# Mutations in a modelled nanobody interface on a Hafnia tail fiber assembly protein

The most distinctive feature of this site was a tryptophan, held in a loop of the target beside a leucine and a methionine. A large aromatic side chain in such a setting offers a binder a broad apolar surface, while charged and polar residues nearby offer more selective partners. The target was the tail fiber assembly protein from Hafnia, and the binder was a nanobody, a single antibody domain that reaches its target mainly through three loops, CDR1 to CDR3.

Target sequence: MQLINLKIYEPTQKLSDDALYLIDENGLDWYESQSKFSDDTLKIACDDQGVIRSSSFDASMLWPESLSVFEVDKNNIPQDLSLDGSWQFTNGMIIPRKYSAEELIAKAEDKKARLISVANAHISPLERAVRYNMATDDERKKLEEWEVYSVLLSRVDTSVISSIEWPNPPM

Starting nanobody sequence: QVQLQESGGGLVQPGGSLRLSCAASGSSVSLMYMGWYRQAPGKQRELVAAINPDGYPNYADSVKGRFTISRDNAKNTVYLQMNSLKPEDTAVYYCTAIHPPRNERYWGQGTQVTVSS

Modelled complex:
């Protein structure tokens, strides 16, 4: 059982005025289709690149708007399956996702932004302690270490994936 | 039992930016599908952006690359960053939360966004 590219639509009869409904490319309604899945299969919702974005053994837990839904035998589920975008569904199998160069650059940029945010969170209170002459010698040293780390982070070039060098955070 | 309150709407010139916020109260939304819909006068309500419990976003084609949805489950809040606004983005923007197994849907009261010179 599968549904392809589910989209919002208006059925002739609604359960309530505020109810939202999904229909696939072949005219299958999402709510009517839920009972047609096997009880012991994993239902996966995939984007248009086949990347797994949500899953449940209970189809009613899913809202697969703009996704396609497939079912996978429980014996064919990788033990380390996650929903972080690292898995795809191709030719009936769940396999590790293949990332494009652009996607790898975007992942590297996200990592850089997150590490800078963490560094700033450490720096901010230490700066205040130094500014008001309340910092210990250890706090002054840690401020310098986090500031150096933050500078090194800002210089990381994420545009060439094979040459990215991530500095180590302070201990 | 969940109440949604939008904020951040207003008047902006074409090419401008706005950030909408939707604060939820009454229950946690961490397991819910969150989204933004919009409705212009005389038109049907349409999807703008949605975000699943794991943080995966989905966008209408008309807003891809310009709008960004995000969620902060610790603050029980969802956001819509709207950049490069156009007059056709003028609408009332509604926050929604969906709990699929119970067929429960929650809507905010809406916030007006007007893009005009």
């Amino acid at each position: 059982m599968q549904l392809i590219n589910l989209k919002i639509y208006e059925p002739t009869q609604k359960l309530s005025d505020d109810a939202l409904y999904l229909i696939d490319e072949n005219g299958l309604d999402w709510y009517e289709s839920q009972s047609k899945f096997s009880d012991d299969t994993l239902k996966i919702a995939c984007d248009d690149q086949g990347v797994i974005r949500s899953s449940s053994f209970d189809a009613s837990m899913l809202w697969p708007e703009s996704l396609s839904v497939f079912e996978v035998d429980k014996n064919n589920i990788p033990q380390d399956l996650s929903l972080d975008g690292s898995w795809q569904f191709t030719n009936g199998m769940i396999i590790p996702r293949k990332y494009s160069a652009e996607e790898l650059i975007a992942k590297a940029e996200d990592k850089k932004a997150r590490l800078i945010s963490v560094a700033n969170a450490h720096i901010s209170p230490l700066e205040r302690a130094v500014r008001y002459n309340m910092a210990t010698d250890d706090e002054r040293k840690k401020l310098e270490e986090w500031e150096v780390y933050s500078v090194l982070l800002s210089r990381v070039d994420t545009s060439v994936i094979s040459s990215i060098e991530w500095p180590n955070p302070p201990m | 039992q969940v109440q949604l309150q939008e904020s951040g709407g207003g008047l902006v010139q074409p090419g401008g930016s706005l950030r909408l916020s939707c604060a939820a109260s009454g229950s946690s939304v961490s397991l819910m599908y969150m989204g933004w819909y919009r409705q212009a006068p005389g038109k049907q309500r349409e999807l703008v952006a949605a975000i699943n419990p794991d943080g995966y976003p989905n966008y209408a084609d008309s807003v891809k690359g310009r709008f960004t949805i995000s969620r902060d489950n610790a603050k029980n809040t969802v956001y819509l960053q709207m950049n490069s606004l156009k007059p056709e983005d003028t609408a009332v923007y509604y926050c929604t939360a969906i709990h699929p197994p119970r067929n429960e849907r929650y809507w905010g009261q809406g916030t007006q966004v007007t893009v005009s010179s």

Residues were numbered sequentially along each chain as shown, not by an antibody scheme. All structures and binding outcomes described here were computed from modelled complexes of the two proteins; none was measured.

The tryptophan was target Trp63. In the starting model, binder Tyr33 (CDR1), Ile98 and Pro100 (both CDR3) packed against it. Binder CDR2 lay along target Arg53, Ser66 and Leu83, and the rest of CDR3 reached target Tyr31, Ser60, Met61, Ala19 and Leu20. Each mutant below was compared with the incumbent, the best design up to that point.

## Arginine in place of Tyr33 and Gly55

The first mutant carried arginine in place of Tyr33 in CDR1 and arginine in place of Gly55 in CDR2. Tyr33 had packed on target Leu62 and Trp63; Gly55 had made no steady contact. The mutant was far less likely to bind, by the model, and the starting design remained the incumbent. No reliable placement emerged, so new contacts could not be read. A charged side chain probably suited the apolar Leu62 and Trp63 poorly, although the two mutations were not separated.

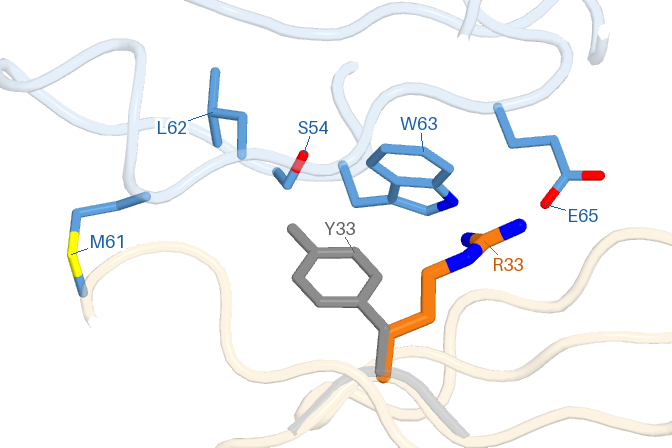
Arginine in place of Tyr33, laid onto the earlier design's pose near target Met61, Leu62 and Trp63, with the old side chain gray, the new one orange and target residues blue. Each close-up shows one of several predicted models, with close polar atoms joined by dashes; the text follows the consensus of the predictions, so the two can differ.

## Isoleucine in place of Pro101, valine in place of Asn103

Both mutations fell in CDR3. Pro101 had packed on target Ser60 and Met61, and Asn103 had hydrogen-bonded to target Tyr31. By the model, this mutant too was far less likely to bind than the incumbent, which was kept. Its position on the target was too uncertain to interpret. One likely factor was that valine's side chain cannot form the hydrogen bond that Asn103 made.

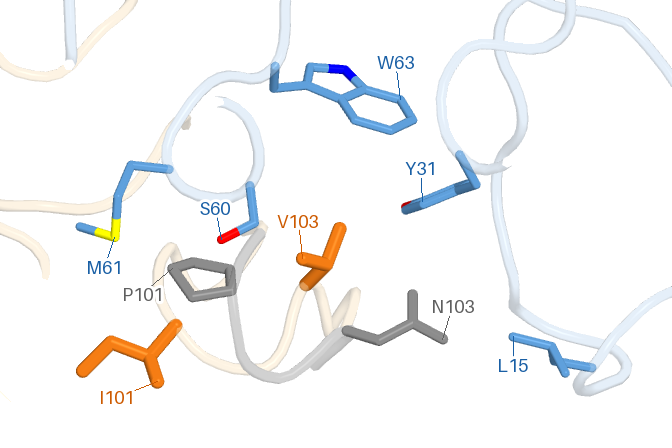
Valine in place of Asn103 and isoleucine in place of Pro101, laid onto the earlier design's pose near target Tyr31, Ser60 and Met61.

## Asparagine in place of Asp54, threonine in place of Ile98

Asp54, in CDR2, had packed on target Leu83, and Ile98, in CDR3, on target Trp63. With both replaced, binding became far less likely, by the model, and the incumbent stood. The model gave no dependable view of the new side chains. Threonine is smaller and more polar than isoleucine, which plausibly weakened the apolar packing on Trp63; the share owed to residue 54 was unknown.

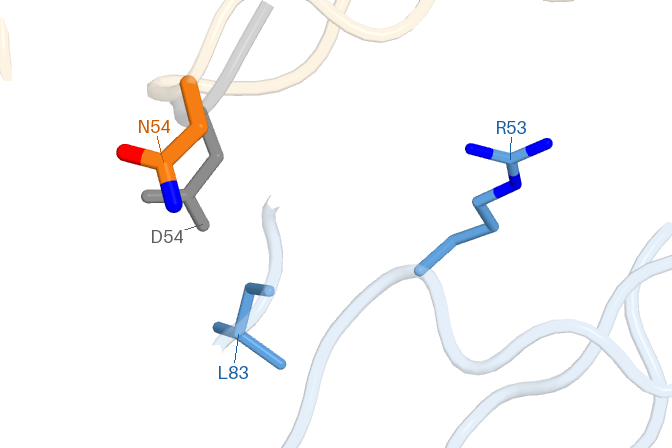
Asparagine in place of Asp54, laid onto the earlier design's pose near target Arg53 and Leu83.

## Alanine in place of Pro101, serine in place of Asn103

This mutant returned to the CDR3 pair that had touched target Ser60 and Met61 (Pro101) and target Tyr31 (Asn103). It was far less likely to bind, by the model, so the starting design was again retained. The predicted placement could not be trusted. Both new side chains were smaller than the old ones, and lost reach or surface was a reasonable explanation, without showing which position mattered more.

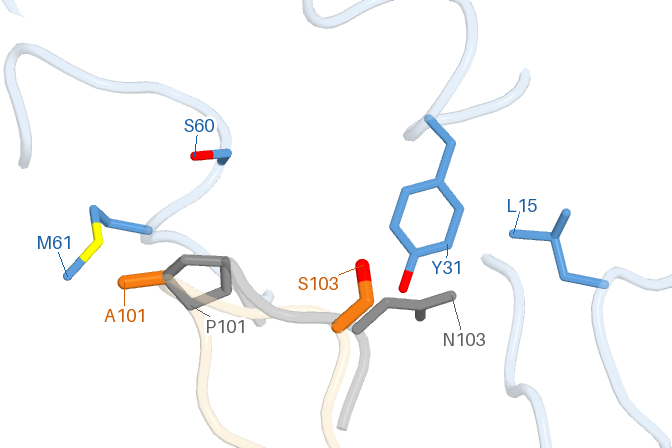
Serine in place of Asn103 and alanine in place of Pro101, laid onto the earlier design's pose near target Tyr31, Ser60 and Met61.

## Arginine in place of Asn58, histidine in place of Asn103

Asn58, in CDR2, had hydrogen-bonded to target Ser66, and Asn103 to target Tyr31. The double mutant was more likely to bind, by the model, and became the new incumbent. Arg58 packed on target Glu65 and formed a salt bridge with it. The His103 side chain hydrogen-bonded to the backbone of target Ser60 and Leu62 and packed on Trp63, while Pro100 lost its packing on Leu62. The opposite charges of Arg58 and Glu65 probably helped, but the gain could not be divided between the mutations.

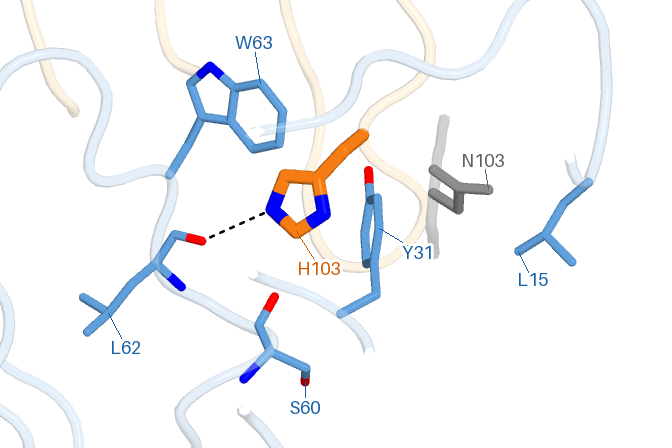
Histidine in place of Asn103, shown near target Tyr31, Ser60, Leu62 and Trp63.

## Isoleucine in place of Arg58, lysine in place of Arg105

Arg58 had paired with target Glu65, and Arg105, in CDR3, had packed on target Leu20. The mutant was less likely to bind, by the model, a clear loss though not an extreme one, and the incumbent was unchanged. Ile58 still packed on Glu65, and Lys105 still packed on Leu20. The most visible difference was the missing salt bridge, since isoleucine carries no charge; a contribution from residue 105 could not be excluded.

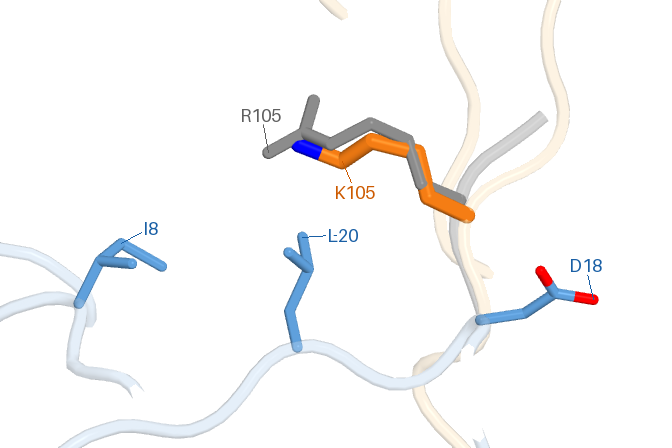
Lysine in place of Arg105, shown near target Ile8, Asp18 and Leu20.

## Tyrosine in place of Asn52, phenylalanine in place of Tyr56

Both positions lay in CDR2 against target Arg53: the Asn52 side chain hydrogen-bonded to its backbone, and Tyr56 packed on it. This mutant was far less likely to bind, by the model, leaving the incumbent in place. The binder could not be positioned with confidence. Tyrosine is much bulkier than asparagine and may not have fitted at position 52, but the effect of removing the hydroxyl group at position 56 was not isolated.

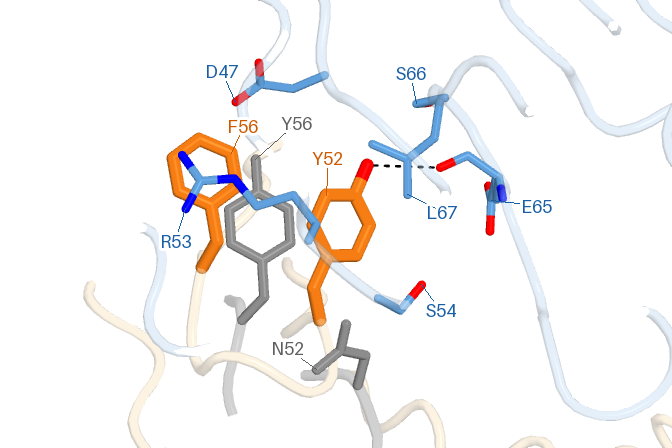
Tyrosine in place of Asn52 and phenylalanine in place of Tyr56, shown near target Arg53, Ser54 and Ser66.

## Valine in place of Asp54, threonine in place of Tyr56

Asp54 had packed on target Leu83 and Tyr56 on target Arg53. Replacing both made binding far less likely, by the model, and the incumbent carried forward. No contact in the new model was secure enough to report. Threonine lacks tyrosine's aromatic ring, so weaker packing on Arg53 was a likely part of the loss.

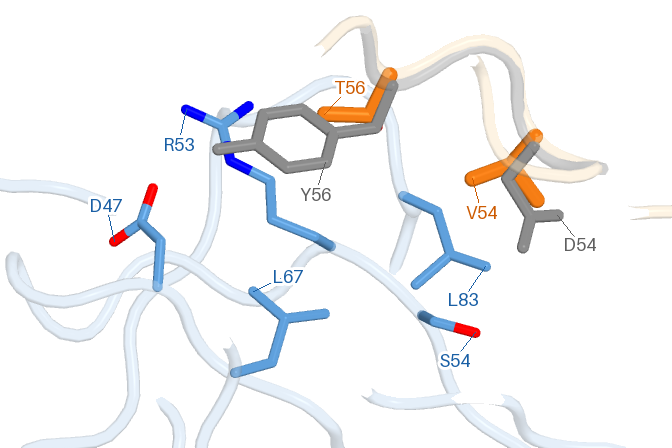
Valine in place of Asp54 and threonine in place of Tyr56, laid onto the earlier design's pose near target Arg53, Ser54 and Leu83.

## Leucine in place of Glu104

Glu104, in CDR3, had only glancing contact with target Ser16 and Asp18. The single mutant was about as likely to bind as the incumbent, by the model, and did not replace it. Leu104 packed on Asp18. Losing a negative charge beside an acidic residue might have been expected to help, but neither that nor the added packing shifted the prediction.

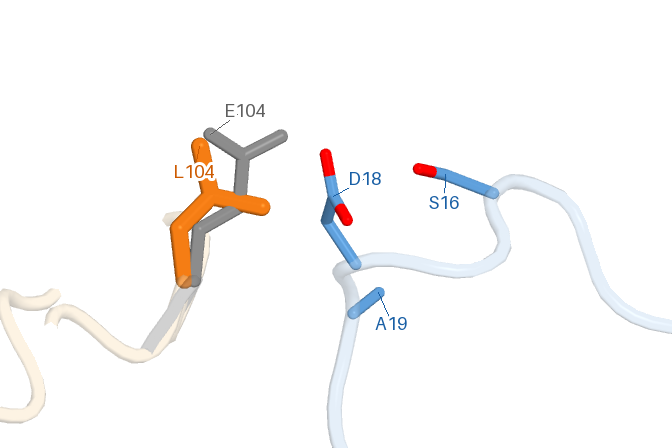
Leucine in place of Glu104, shown near target Ser16, Asp18 and Ala19.

## Lysine in place of Tyr56

Here Tyr56, packed on target Arg53, was the only residue changed. The mutant was far less likely to bind, by the model, and the incumbent held. The complex was not predicted reliably enough to show what Lys56 touched. Lysine has no aromatic ring and places a positive charge near the positive Arg53, a probable mismatch.

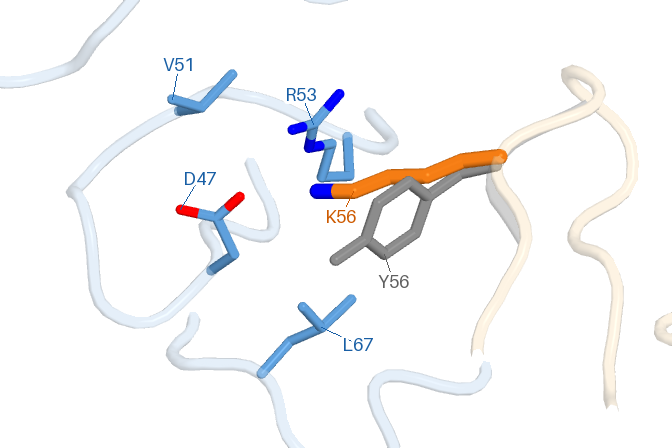
Lysine in place of Tyr56, laid onto the earlier design's pose near target Asp47, Arg53 and Leu67.

## Threonine in place of Tyr33, glycine in place of Asn52

In the incumbent, the Tyr33 side chain packed on target Leu62 and Trp63 and hydrogen-bonded to the backbone of Met61 and Trp63. The Asn52 side chain hydrogen-bonded to the backbone of Arg53. By the model, the mutant was far less likely to bind, and it was set aside. Its new contacts remained unresolved. Threonine offers much less surface than tyrosine, and glycine has no side chain with which to replace the Asn52 hydrogen bond, so both changes may have cost binding.

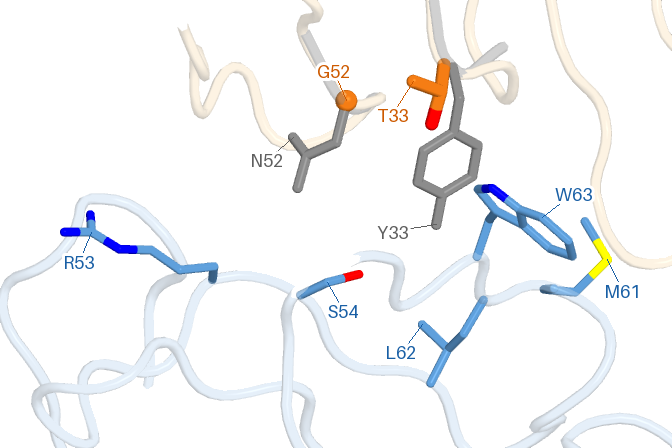
Threonine in place of Tyr33 and glycine in place of Asn52, laid onto the earlier design's pose near target Arg53, Met61, Leu62 and Trp63.

## Phenylalanine in place of Asp54, leucine in place of Pro100

Asp54 had packed on target Leu83, and Pro100, in CDR3, on target Met61. The mutant was far less likely to bind, by the model, and the incumbent survived. The model did not settle on a credible arrangement. Both replacements were apolar, so greasiness alone was evidently not enough; the bulk of phenylalanine at position 54 may have been hard to accommodate.

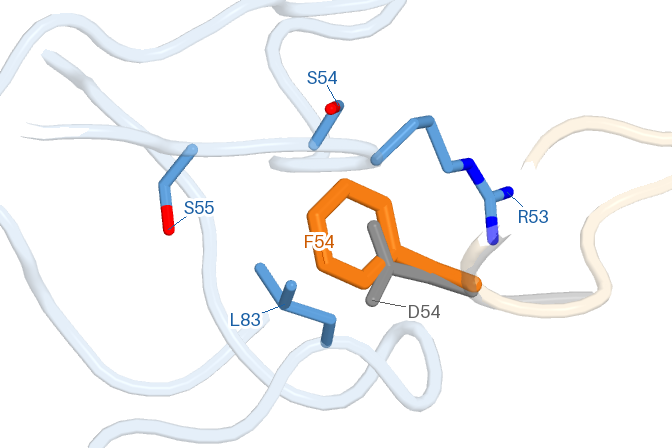
Phenylalanine in place of Asp54, laid onto the earlier design's pose near target Arg53, Ser54 and Leu83.

## Asparagine in place of Tyr56

Tyr56 was again changed alone, from its position against target Arg53. The mutant was far less likely to bind, by the model, and the incumbent was kept. This time contacts could be read: Asn56 packed on target Leu83, where Asp54 no longer did. Arg58 packed on Arg53 instead of Glu65, and Pro100 regained Leu62. These new contacts did not compensate, probably because asparagine lacks the broad aromatic face that had covered Arg53.

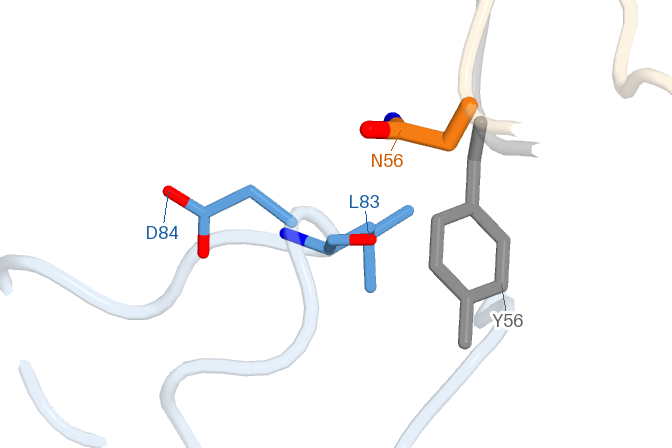
Asparagine in place of Tyr56, with the old binder laid onto the new pose near target Leu83 and Asp84.

## Threonine in place of Tyr33, valine in place of Asp54

Tyr33 had packed on target Leu62 and Trp63 and hydrogen-bonded to the backbone of Met61 and Trp63; Asp54 had packed on Leu83. Together the mutations made binding far less likely, by the model, and the incumbent was not displaced. The binder adopted a different pose, with Thr33 on target Ser60 and Val54 on Leu15, Tyr21 and Tyr31. Apolar valine may have favored that alternative surface, but the two mutations were not separated.

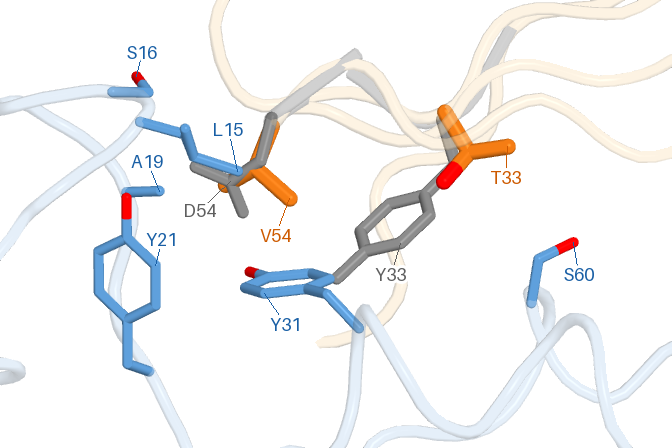
Valine in place of Asp54 and threonine in place of Tyr33, with the old binder laid onto the new pose near target Leu15, Tyr21, Tyr31 and Ser60.

## Threonine in place of Arg58

Only Arg58 was changed, removing the residue that packed on target Glu65 and formed a salt bridge with it. The mutant was far less likely to bind, by the model, and the incumbent remained. Thr58 made little more than marginal contact with target Ser66. The short, uncharged side chain could not replace the salt bridge, which was the likely cause.

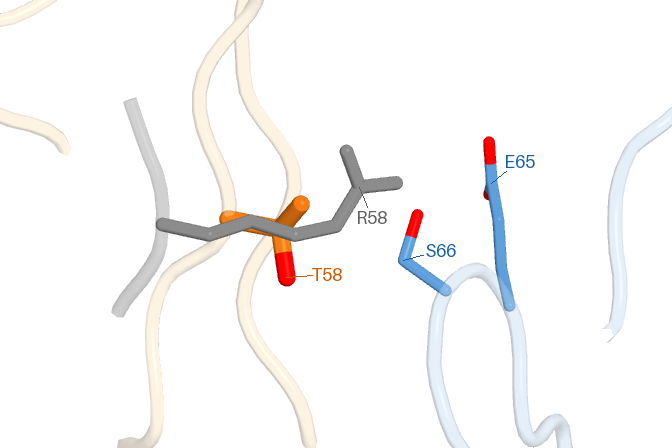
Threonine in place of Arg58, shown near target Glu65 and Ser66.

## Alanine in place of Pro53 and Pro57

Both prolines lay in CDR2, and neither had made steady contact with the target. The double mutant was more likely to bind, by the model, and became the incumbent. The alanines also made no steady contact; the changes appeared around them. Asp54 gained packing on, and a hydrogen bond to, target Ser54. Arg58 packed on Ser66 rather than Glu65, Tyr33 lost Leu62, and Pro101 lost Met61. Alanine restricts the backbone less than proline, which may have let the loop adjust, but the contacts did not establish this.

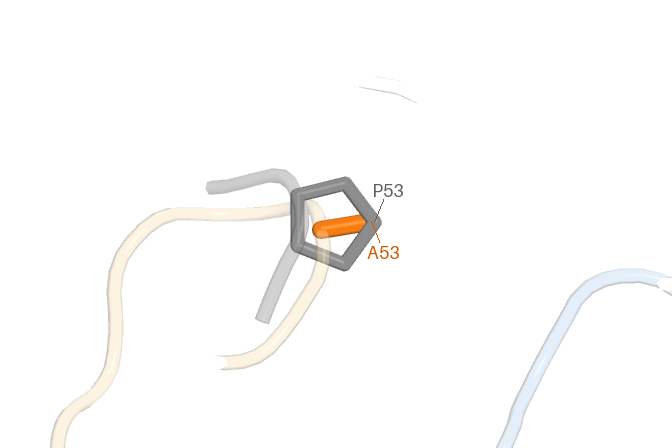
Alanine in place of Pro53, with no target residue close enough to be drawn.

## Leucine in place of Glu104, revisited

The mutation at Glu104 was repeated in the new incumbent, where this CDR3 residue packed on target Asp18. The mutant was more likely to bind, by the model, and replaced the incumbent. Leu104 kept the packing on Asp18. Pro100 gained a hydrogen bond from its backbone to target Tyr31 and packed on Leu62 and Trp63, whereas His103 lost its hydrogen bond to the Leu62 backbone and its packing on Trp63. Removing a negative charge near Asp18 may have helped, but the earlier neutral result suggested that the benefit depended on the surrounding design.

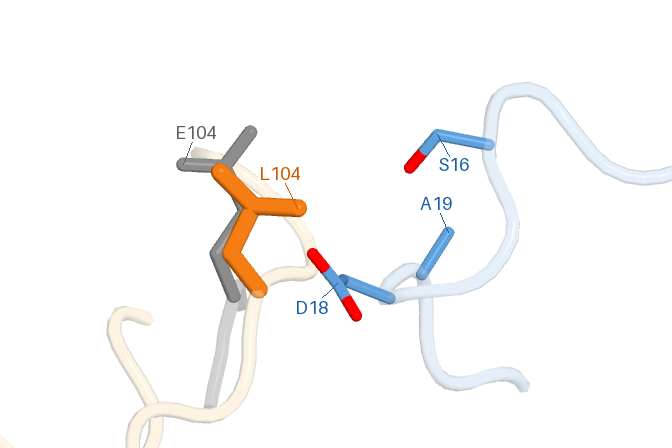
Leucine in place of Glu104, shown near target Ser16, Asp18 and Ala19.

## The final design

The last mutant was the overall best. It combined arginine at position 58, histidine at 103, alanine at 53 and 57, and leucine at 104, and was far more likely to bind than the starting design, by the model.

Final nanobody sequence: QVQLQESGGGLVQPGGSLRLSCAASGSSVSLMYMGWYRQAPGKQRELVAAINADGYARYADSVKGRFTISRDNAKNTVYLQMNSLKPEDTAVYYCTAIHPPRHLRYWGQGTQVTVSS

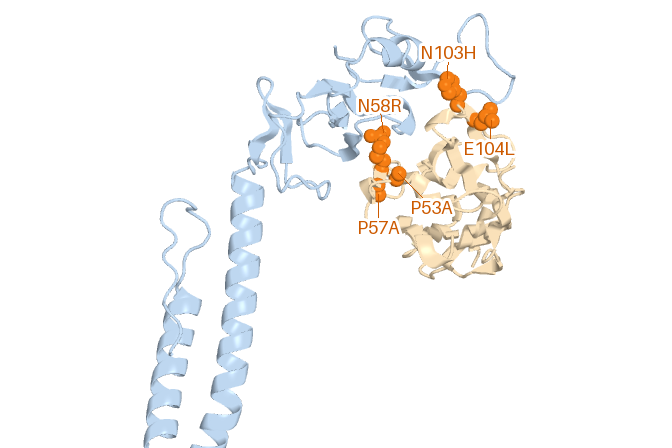
The whole final complex, with the target pale blue, the binder pale orange and the side chains that differ from the start shown as orange spheres.

## What this target wants from a binder

The predictions favored an apolar and aromatic surface against target Met61, Leu62 and Trp63. In the final model, binder Tyr33, Ile98 and Pro100 all packed on Trp63, and Pro101 packed on Met61. Arginine or threonine at 33, threonine at 98, leucine at 100, and isoleucine or alanine at 101 all accompanied large losses. Each was tested alongside another mutation, so the case for keeping the original residues was strong but not isolated.

The clearest single-residue evidence was in CDR2. Tyrosine at 56 was favored against target Arg53, since lysine and asparagine each failed there alone. At 58, a long, positively charged arginine was favored: threonine alone brought a large predicted loss. Its partner was not fixed, however. It first paired with target Glu65 and in the final model hydrogen-bonded to Ser66.

Asparagine at 52 and aspartate at 54 also appeared worth keeping. They hydrogen-bonded to the Arg53 backbone and to Ser54, respectively, in the final model, and no replacement at either position was favored, although all were tested in pairs. Alanine at 53 and 57 was favored as a pair, without direct contact.

In CDR3, histidine at 103 belonged to a favored pair, whereas valine and serine there accompanied losses. Leucine at 104, near target Asp18, was neutral in one design and favorable in another. Arginine at 105 packed on Leu20 throughout; lysine preserved that contact, but its own effect remained unresolved. Overall, the predictions advised against placing charge at position 33, giving up the aromatic ring at 56 or the positive charge at 58, and assuming that added apolar bulk would help by itself.